Scientist: The target is a bacterial SnoaL-like domain-containing protein: MLTQEAIKELAIDWYKKLDVHVPMVEVLPLLADAELEMVFPEATVYGYAGFEGWFQRVIRIFFDEVHTVKSVESEISGDKATVKVVVQWEASVWNAPEPFSKRIKCDAFQTWEVKLNDAGKVIISKYIVDGLEYHEGSATL

The starting binder is a nanobody, numbered sequentially along its chain: QVQLVESGGGLVQAGGSLRLSCAASGFNFIAITFYWYRQAPGKEREWVAAIKFSDGSTEYADSVKGRFTISRDNAKNTVYLQMNSLKPEDTAVYYCYVRTLFAYWGQGTQVTVSA

Predicted starting complex, target first:
């Protein structure tokens, strides 16, 4: 059954998996495949294949990631919901051969659509990064 | 193809005005906080202004407060910098900058303020 609590648990689980760079097999169960649409500020990707291309690029550039969920607000309609997420994202980048990495910190504002799959699990079918706002002191890269 | 293109620079006498434009393509424009930076000859690049995506709020460097105004037109995918009461020390190449997961700079537009 789709509930506020299940949606919040999904969000926490999702960001924990992103933080530790889990293998694809561990993150894909949280996502739709055929109907998945992910909208990033400079790219829109579709399905597992599209997500994999984006994920593999991100995990090769950014390390020591920390997502801190600030809010998860959802509007449930039957077995679907629209979810507003605010999450603080921290990550490091190293441009070899520089002697030190650089640290970034921002707030990400996101809108998701989630639904119940055939097994009764909550999955993300639309994932929109509405925008990023960098904190004072964040590296500009 | 992500691209930022500045325009509107030129030569102007002190006390005059210019309006710079930054056309953005390949971005989801409404999702982006935009920045203006400038670089004077022999100086490091410095921040000038920002306009946040989340609430449209604006921030300015102390050296330009009250003289410069940043704005955005989402229908035209364009960000503006209105520069009034220009001074010779405003002479610089002005850059449009965005930061997504990655950093993007425009090629810049020259502003020259003569005494």
């Amino acid at each position: 059954m789709l509930t506020q609590e299940a949606i919040k648990e999904l969000a926490i689980d999702w960001y924990k998996k992103l933080d530790v760079h889990v293998p694809m097999v561990e993150v894909l169960p949280l996502l739709a495949d055929a109907e998945l649409e992910m909208v990033f500020p400079e790219a829109t990707v579709y399905g597992y294949a599209g997500f994999e291309g984006w994920f593999q690029r991100v995990i090769r550039i950014f390390f020591d990631e920390v997502h801190t969920v600030k809010s998860v607000e959802s509007e449930i309609s039957g077995d679907k919901a629209t979810v507003k997420v605010v999450v603080q994202w921290e990550a490091s980048v190293w441009n070899a051969p520089e002697p030190f990495s650089k640290r970034i910190k921002c707030d990400a504002f996101q809108t998701w659509e989630v639904k119940l799959n055939d097994a009764g699990k909550v999955i993300i079918s639309k994932y929109i990064v509405d925008g990023l706002e960098y904190h004072e002191g964040s590296a500009t890269l | 193809q992500v691209q930022l293109v500045e325009s509107g620079g030129g030569l102007v006498q002190a006390g005059g005005s210019l309006r710079l434009s930054c056309a953005a393509s390949g971005f989801n424009f409404i999702a982006i906080t935009f920045y203006w930076y400038r670089q004077a000859p022999g100086k490091e690049r410095e921040w000038v202004a920002a306009i946040k995506f989340s609430d449209g709020s604006t921030e300015y460097a102390d050296s330009v407060k009250g003289r410069f105004t940043i704005s955005r037109d989402n229908a035209k995918n364009t960000v503006y910098l209105q520069m009034n009461s220009l001074k010779p020390e405003d002479t610089a190449v002005y850059y449009c900058y965005v930061r997504t997961l990655f950093a993007y700079w425009g090629q810049g537009t020259q502003v020259t303020v003569s005494a």

Where does it sit?

Colleague: It covers target strands and loops around Pro41, Glu42 and Asp130 to Tyr134. The binder's CDR1 meets Pro41 and Asp130, and its CDR2 lies against target Phe109 and Glu133. CDR3 spans target Glu42 and Tyr134 and reaches the aromatic Phe62 and Trp89. All structures and outcomes here come from comparing computed models, with nothing measured.

Scientist: What does F53E+T100I do to the starting baseline?

Colleague: The mutant is expected to be a weaker binder. Binder Phe53 rests on target Phe109, Asp130, Gly131 and Glu133, while binder Thr100 hydrogen-bonds to target Glu42. Glutamate would bring negative charge to an acidic patch, and isoleucine has no hydroxyl. Either could hurt, but the mutant cannot be placed reliably, so its contacts are unknown.

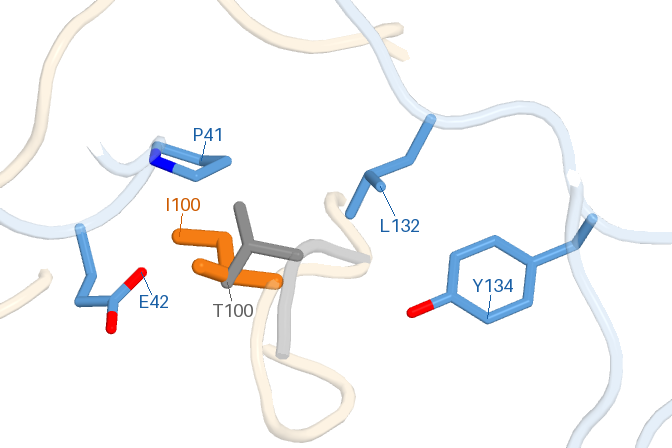
T100I is shown near target Pro41, Glu42 and Tyr134, with the old side chain gray, the new one orange and target residues blue. Dashes in these pictures mark polar contacts in a single prediction; only those that persist from model to model count as bonds in the text.

Scientist: And Y35R+Y104H?

Colleague: A weaker binder is predicted, with no dependable pose. Binder Tyr35 has no consistent target contact, while binder Tyr104 hydrogen-bonds to target Glu42. The shorter histidine may fit less well there, or arginine may disturb the nanobody itself.

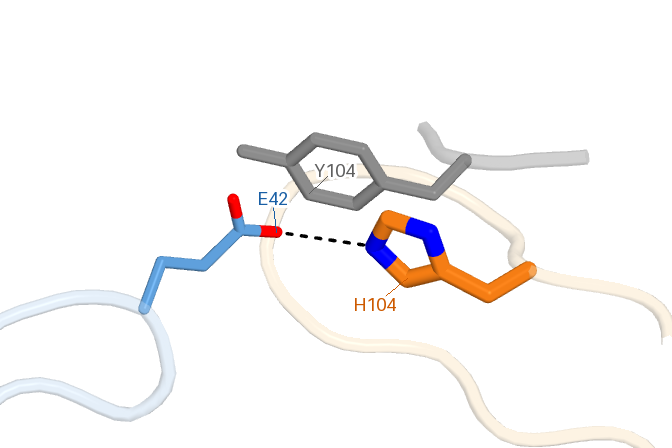
Y104H is shown beside target Glu42.

Scientist: What about R99I+T100R, both in CDR3?

Colleague: Predicted binding is about the same, so the baseline stays. Binder Ile99 keeps arginine's contact with target Tyr134 and adds Thr140. Binder Arg100 gives up target Glu42 but bonds to the Pro41 backbone. The pose shifts: binder Thr33 bonds to target Glu133, and binder Leu101 trades target Phe62 for Glu42. Gains and losses may cancel.

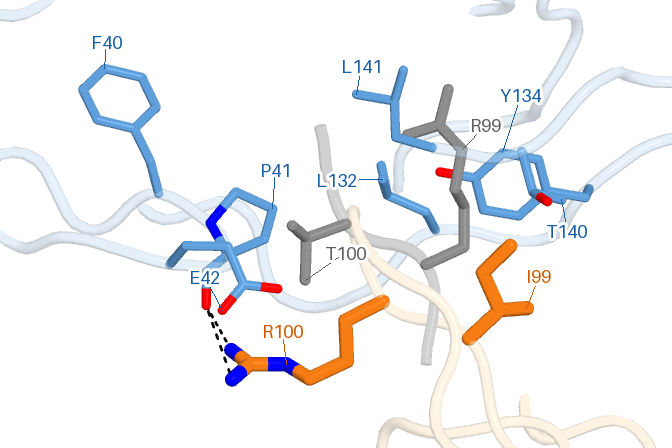
R99I and T100R appear with target Pro41, Glu42, Tyr134 and Thr140.

Scientist: How does F53W+Y97I+L101N+F102Y fare?

Colleague: It is expected to bind more weakly, and its placement is uncertain. Binder Leu101 normally lies against target Phe62 and Trp89, where polar asparagine seems a poor match. Binder Tyr97 and Phe102 only graze the target in the baseline. With four mutations together, none can be singled out.

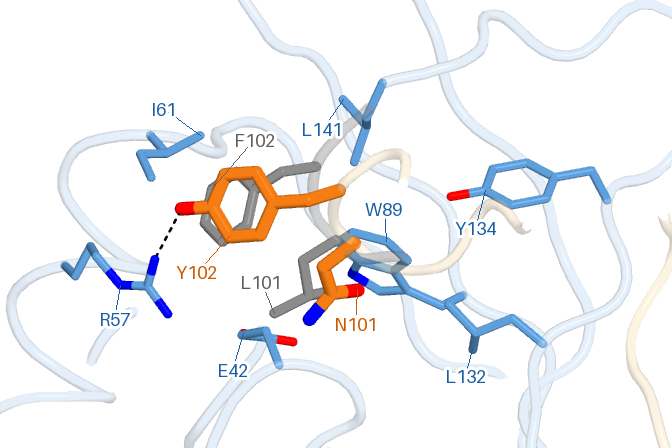
L101N and F102Y are drawn among target Glu42, Arg57, Ile61 and Trp89.

Scientist: What happens with A31N+T100Y?

Colleague: The prediction is a weaker binder with no settled pose. Binder Ala31 touches target Asp130, and binder Thr100 fits against target Pro41 and Glu42. Both replacements are larger, and a rigid tyrosine ring may be especially hard to accommodate.

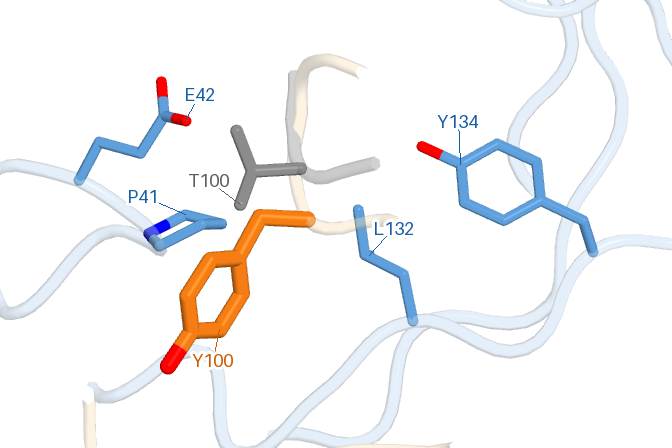
T100Y is shown with target Pro41, Glu42, Leu132 and Tyr134.

Scientist: And S54N+T100R?

Colleague: No real change in binding is expected, and the baseline stands. Binder Asn54 loses serine's hydrogen bonds to target Glu133 and leans on Phe109 instead. Binder Arg100 forms a salt bridge with target Glu42 and bonds to the Pro41 backbone, while binder Leu101 gains backbone hydrogen bonds. A flexible, positively charged side chain thus seems tolerable at position 100.

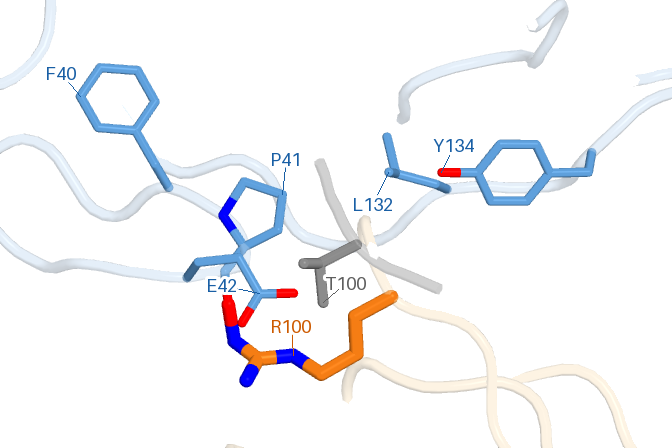
T100R appears beside target Pro41, Glu42 and Tyr134.

Scientist: What of F27L+Y35V+S54T+Y104L?

Colleague: This mutant is modelled as a weaker binder, without a trustworthy pose. Leucine cannot make binder Tyr104's hydrogen bond to target Glu42, although Thr54 retains a hydroxyl that might serve target Glu133. Removing three aromatic rings could also unsettle the binder's loops.

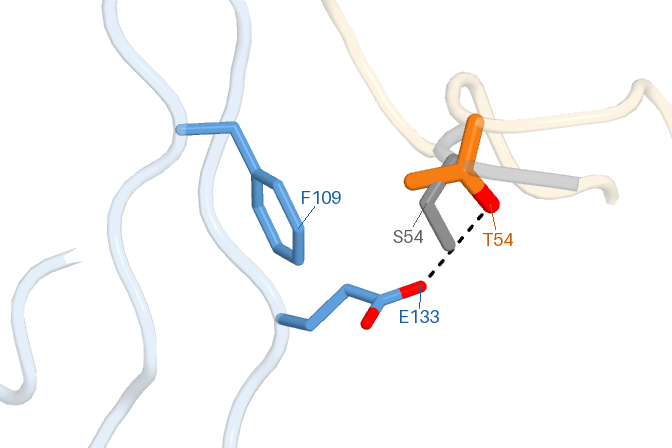
S54T is drawn with target Phe109 and Glu133.

Scientist: How about S54R+R99H?

Colleague: It is expected to be a far stronger binder and becomes the baseline. Where binder Arg99 simply rested on target Tyr134, histidine also hydrogen-bonds to it and reaches Leu141. Binder Arg54 loses the bonds to target Glu133 and only brushes Phe109 and Asp130, though its charge may suit that acidic area. Elsewhere, binder Val2 and Phe27 settle against target Glu42, while binder Leu101 leaves target Phe62. The credit belongs to the pair.

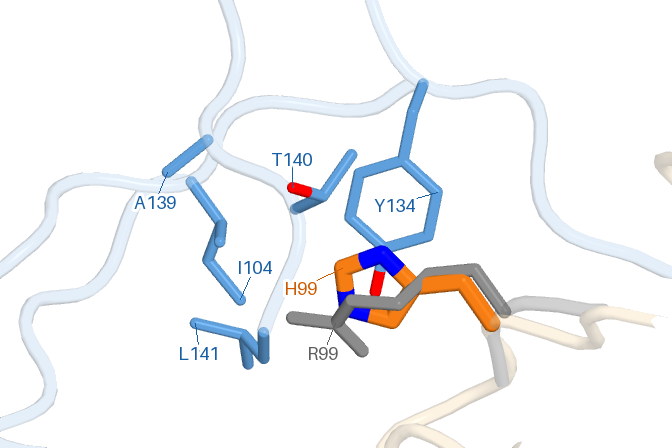
R99H is shown among target Ile104, Tyr134 and Leu141.

Scientist: What does F53W+L101M do on that background?

Colleague: A stronger binder is predicted, and both mutations carry forward. Binder Trp53 keeps most of phenylalanine's packing and adds a hydrogen bond to the backbone of target Leu132, something phenylalanine's ring cannot offer. Binder Leu101 touches target Trp54 and Trp89 in this background, and methionine adds Val58 and Phe62. Its longer, flexible chain probably fills that hydrophobic pocket better.

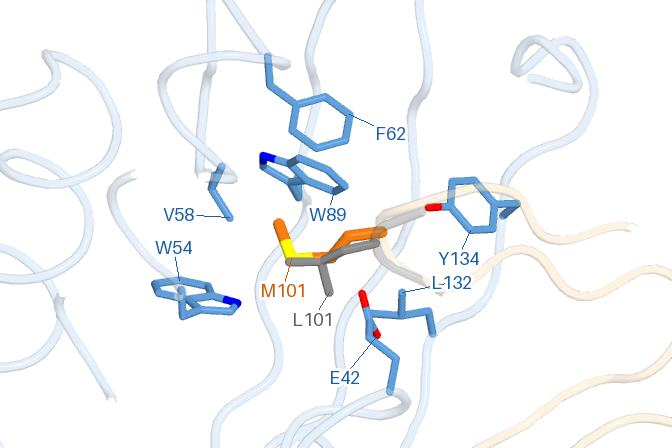
L101M appears with target Trp54, Val58, Phe62 and Trp89.

Scientist: And H99N+F102T?

Colleague: That mutant is expected to be a far weaker binder. Binder Asn99 still touches target Tyr134 but loses the hydrogen bond, along with target Ile104 and Leu141. Binder Phe102 lies against target Glu42, Arg57, Ile61 and Phe62, whereas threonine merely skims Arg57 and Leu141. Both smaller side chains appear to leave hydrophobic surface uncovered.

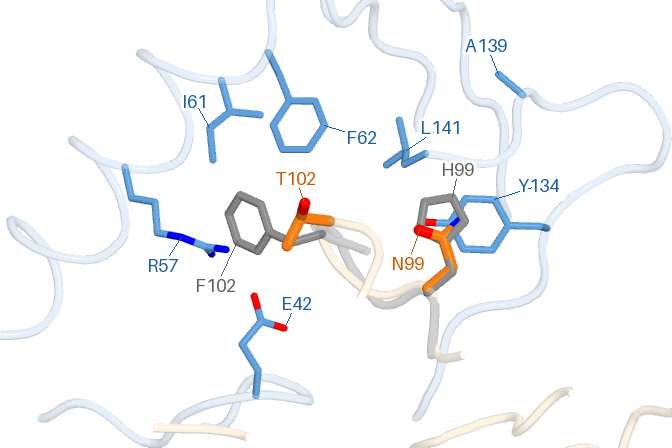
H99N and F102T are shown with target Arg57, Ile61, Phe62 and Tyr134.

Scientist: What comes of G26E+Y97H?

Colleague: Binding is predicted to weaken. Binder position 26 hardly touches target Glu42 either way, but glutamate puts a like charge nearby. Binder His97 loses most of tyrosine's contact with target Thr140. Binder His99 also loses its bond to target Tyr134, and new hydrogen bonds from binder Asn28 apparently fail to compensate.

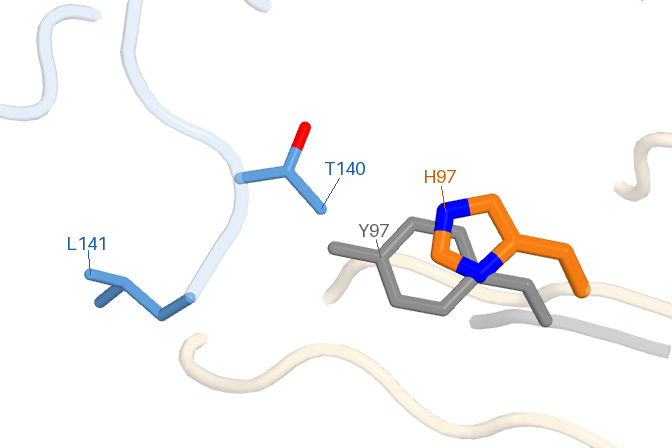
Y97H is drawn beside target Thr140 and Leu141.

Scientist: What about H99R+A103V?

Colleague: This is expected to be a stronger binder, and it is the new baseline. The restored binder Arg99 lies on target Tyr134 and hydrogen-bonds to the Ala139 backbone instead of to that tyrosine. Binder Val103 contacts target Leu141 as alanine did, perhaps with more hydrophobic surface. Since the mutations come together, arginine is not shown to beat histidine by itself.

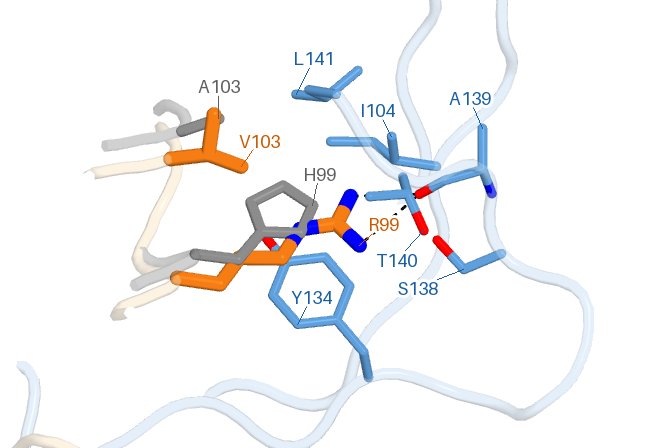
H99R and A103V appear near target Tyr134, Ala139 and Leu141.

Scientist: How does I30Y+T100M turn out?

Colleague: A far weaker binder is expected. Binder Met100 still lies against target Pro41 and Glu42 but lacks threonine's hydrogen bond to Glu42. Binder position 30 stays marginal. Despite some new contacts elsewhere, binder Val2 and Phe27 leave target Glu42, and binder Asn28 loses its packing against target Pro41, suggesting a poorer fit around that loop.

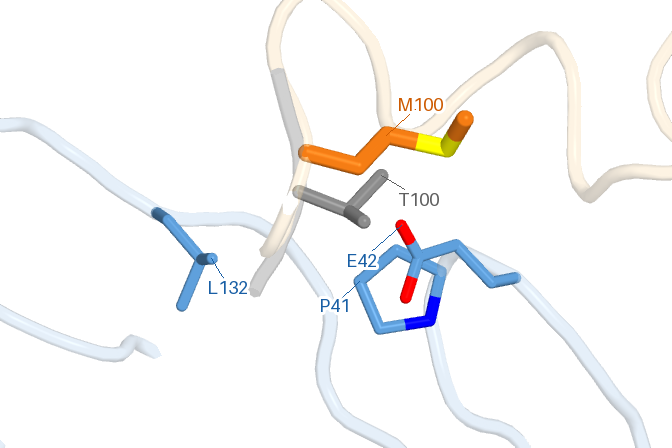
T100M is shown with target Pro41, Glu42 and Leu132.

Scientist: And I30N+T33S+F34P+Y104F?

Colleague: The mutant is predicted to be a stronger binder, so all four join the baseline. Binder Phe104 stays against target Glu42 without tyrosine's hydrogen bond. The three CDR1 positions have little or no target contact before or after, yet nearby Asn28 gains hydrogen bonds to target Thr44 and the backbones of Phe40 and Ala43. A reshaped CDR1 is plausible, but the mutated residues' own contacts do not explain the gain.

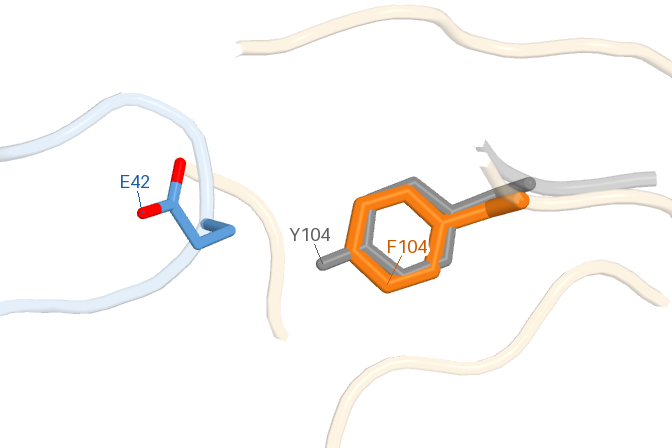
Y104F is drawn next to target Glu42.

Scientist: What does N30W+T100Y give?

Colleague: It gives a far weaker binder in the prediction, with no reliable placement. Binder Asn30 only grazes target Asp130, whereas binder Thr100 is closely engaged with target Pro41, Glu42 and Tyr134. Tyrosine may again crowd that spot, though the bulky tryptophan could contribute.

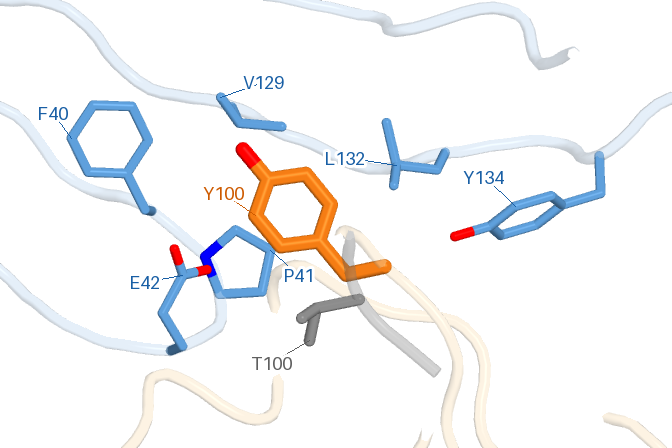
T100Y appears among target Phe40, Pro41, Glu42 and Tyr134.

Scientist: How about N28D+R99K?

Colleague: Much weaker binding is expected, and the pose is unresolved. Binder Asn28 bonds to target Phe40, Pro41, Ala43 and Thr44, and aspartate's side chain cannot donate hydrogen bonds as the amide does. Lysine keeps binder Arg99's charge but may not reproduce its fit against target Tyr134, Ala139 and Leu141.

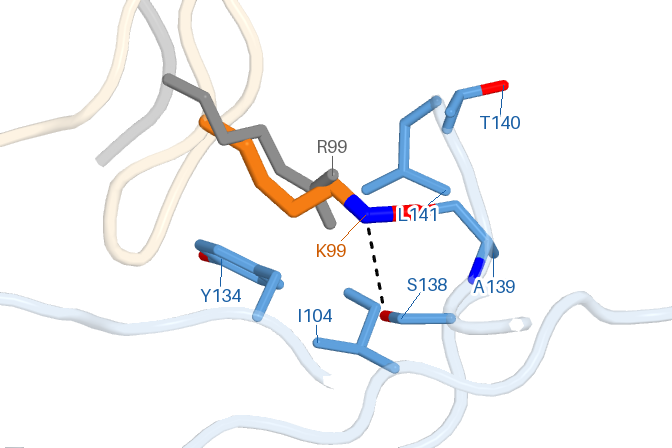
R99K is shown with target Tyr134, Ala139 and Leu141.

Scientist: And N28L+T100I?

Colleague: This too is expected to be a far weaker binder, with no dependable pose. Both mutations replace polar binder side chains with hydrocarbon, which probably removes hydrogen bonds along target Phe40 to Thr44.

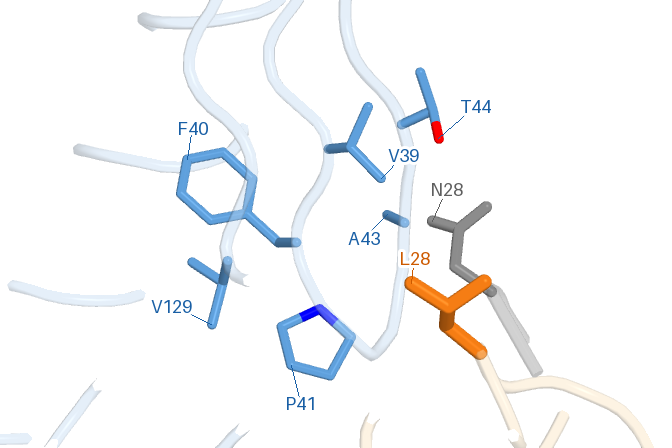
N28L is drawn near target Phe40, Pro41, Ala43 and Thr44.

Scientist: Which design comes out best overall?

Colleague: The one carrying I30N+T33S+F34P+F53W+S54R+L101M+A103V+Y104F. Its interface is confidently modelled, and it is expected to be a far stronger binder than the start: QVQLVESGGGLVQAGGSLRLSCAASGFNFNAISPYWYRQAPGKEREWVAAIKWRDGSTEYADSVKGRFTISRDNAKNTVYLQMNSLKPEDTAVYYCYVRTMFVFWGQGTQVTVSA

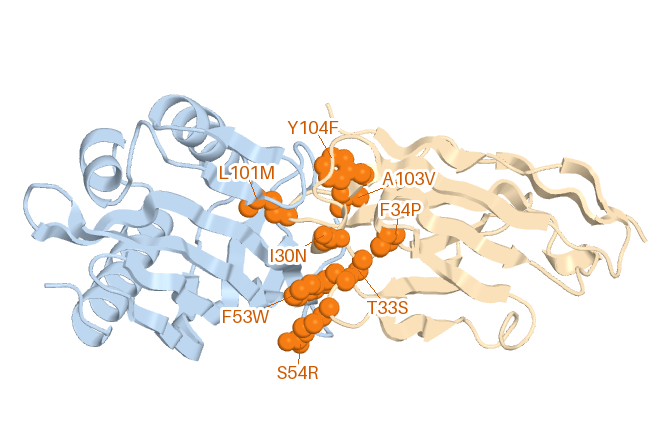
The final complex shows the target in pale blue and the binder in pale orange, with side chains that differ from the start as orange spheres.

Scientist: So what does this target want from a binder?

Colleague: The predictions favor compact hydrogen-bonding residues around target Pro41 and Glu42, namely binder Asn28 and Thr100, with arginine tolerated at 100 in the starting background. They favor hydrophobic bulk at binder Met101 and Phe102, which together cover target Val58, Ile61, Phe62 and Trp89. In CDR2, Trp53 supplies a ring against target Phe109 and a donor for the Leu132 backbone, while binder Arg54 ends up in a salt bridge with target Glu133. Arginine or histidine at binder position 99 suits target Tyr134, with binder Val103 against target Leu141.

The predictions disfavor mutants with aromatic or nonpolar residues at binder position 100, acids at 28 or 53, leucine at 28, or small polar residues at 101 and 102. Every mutant combines mutations, so each of these preferences remains an inference.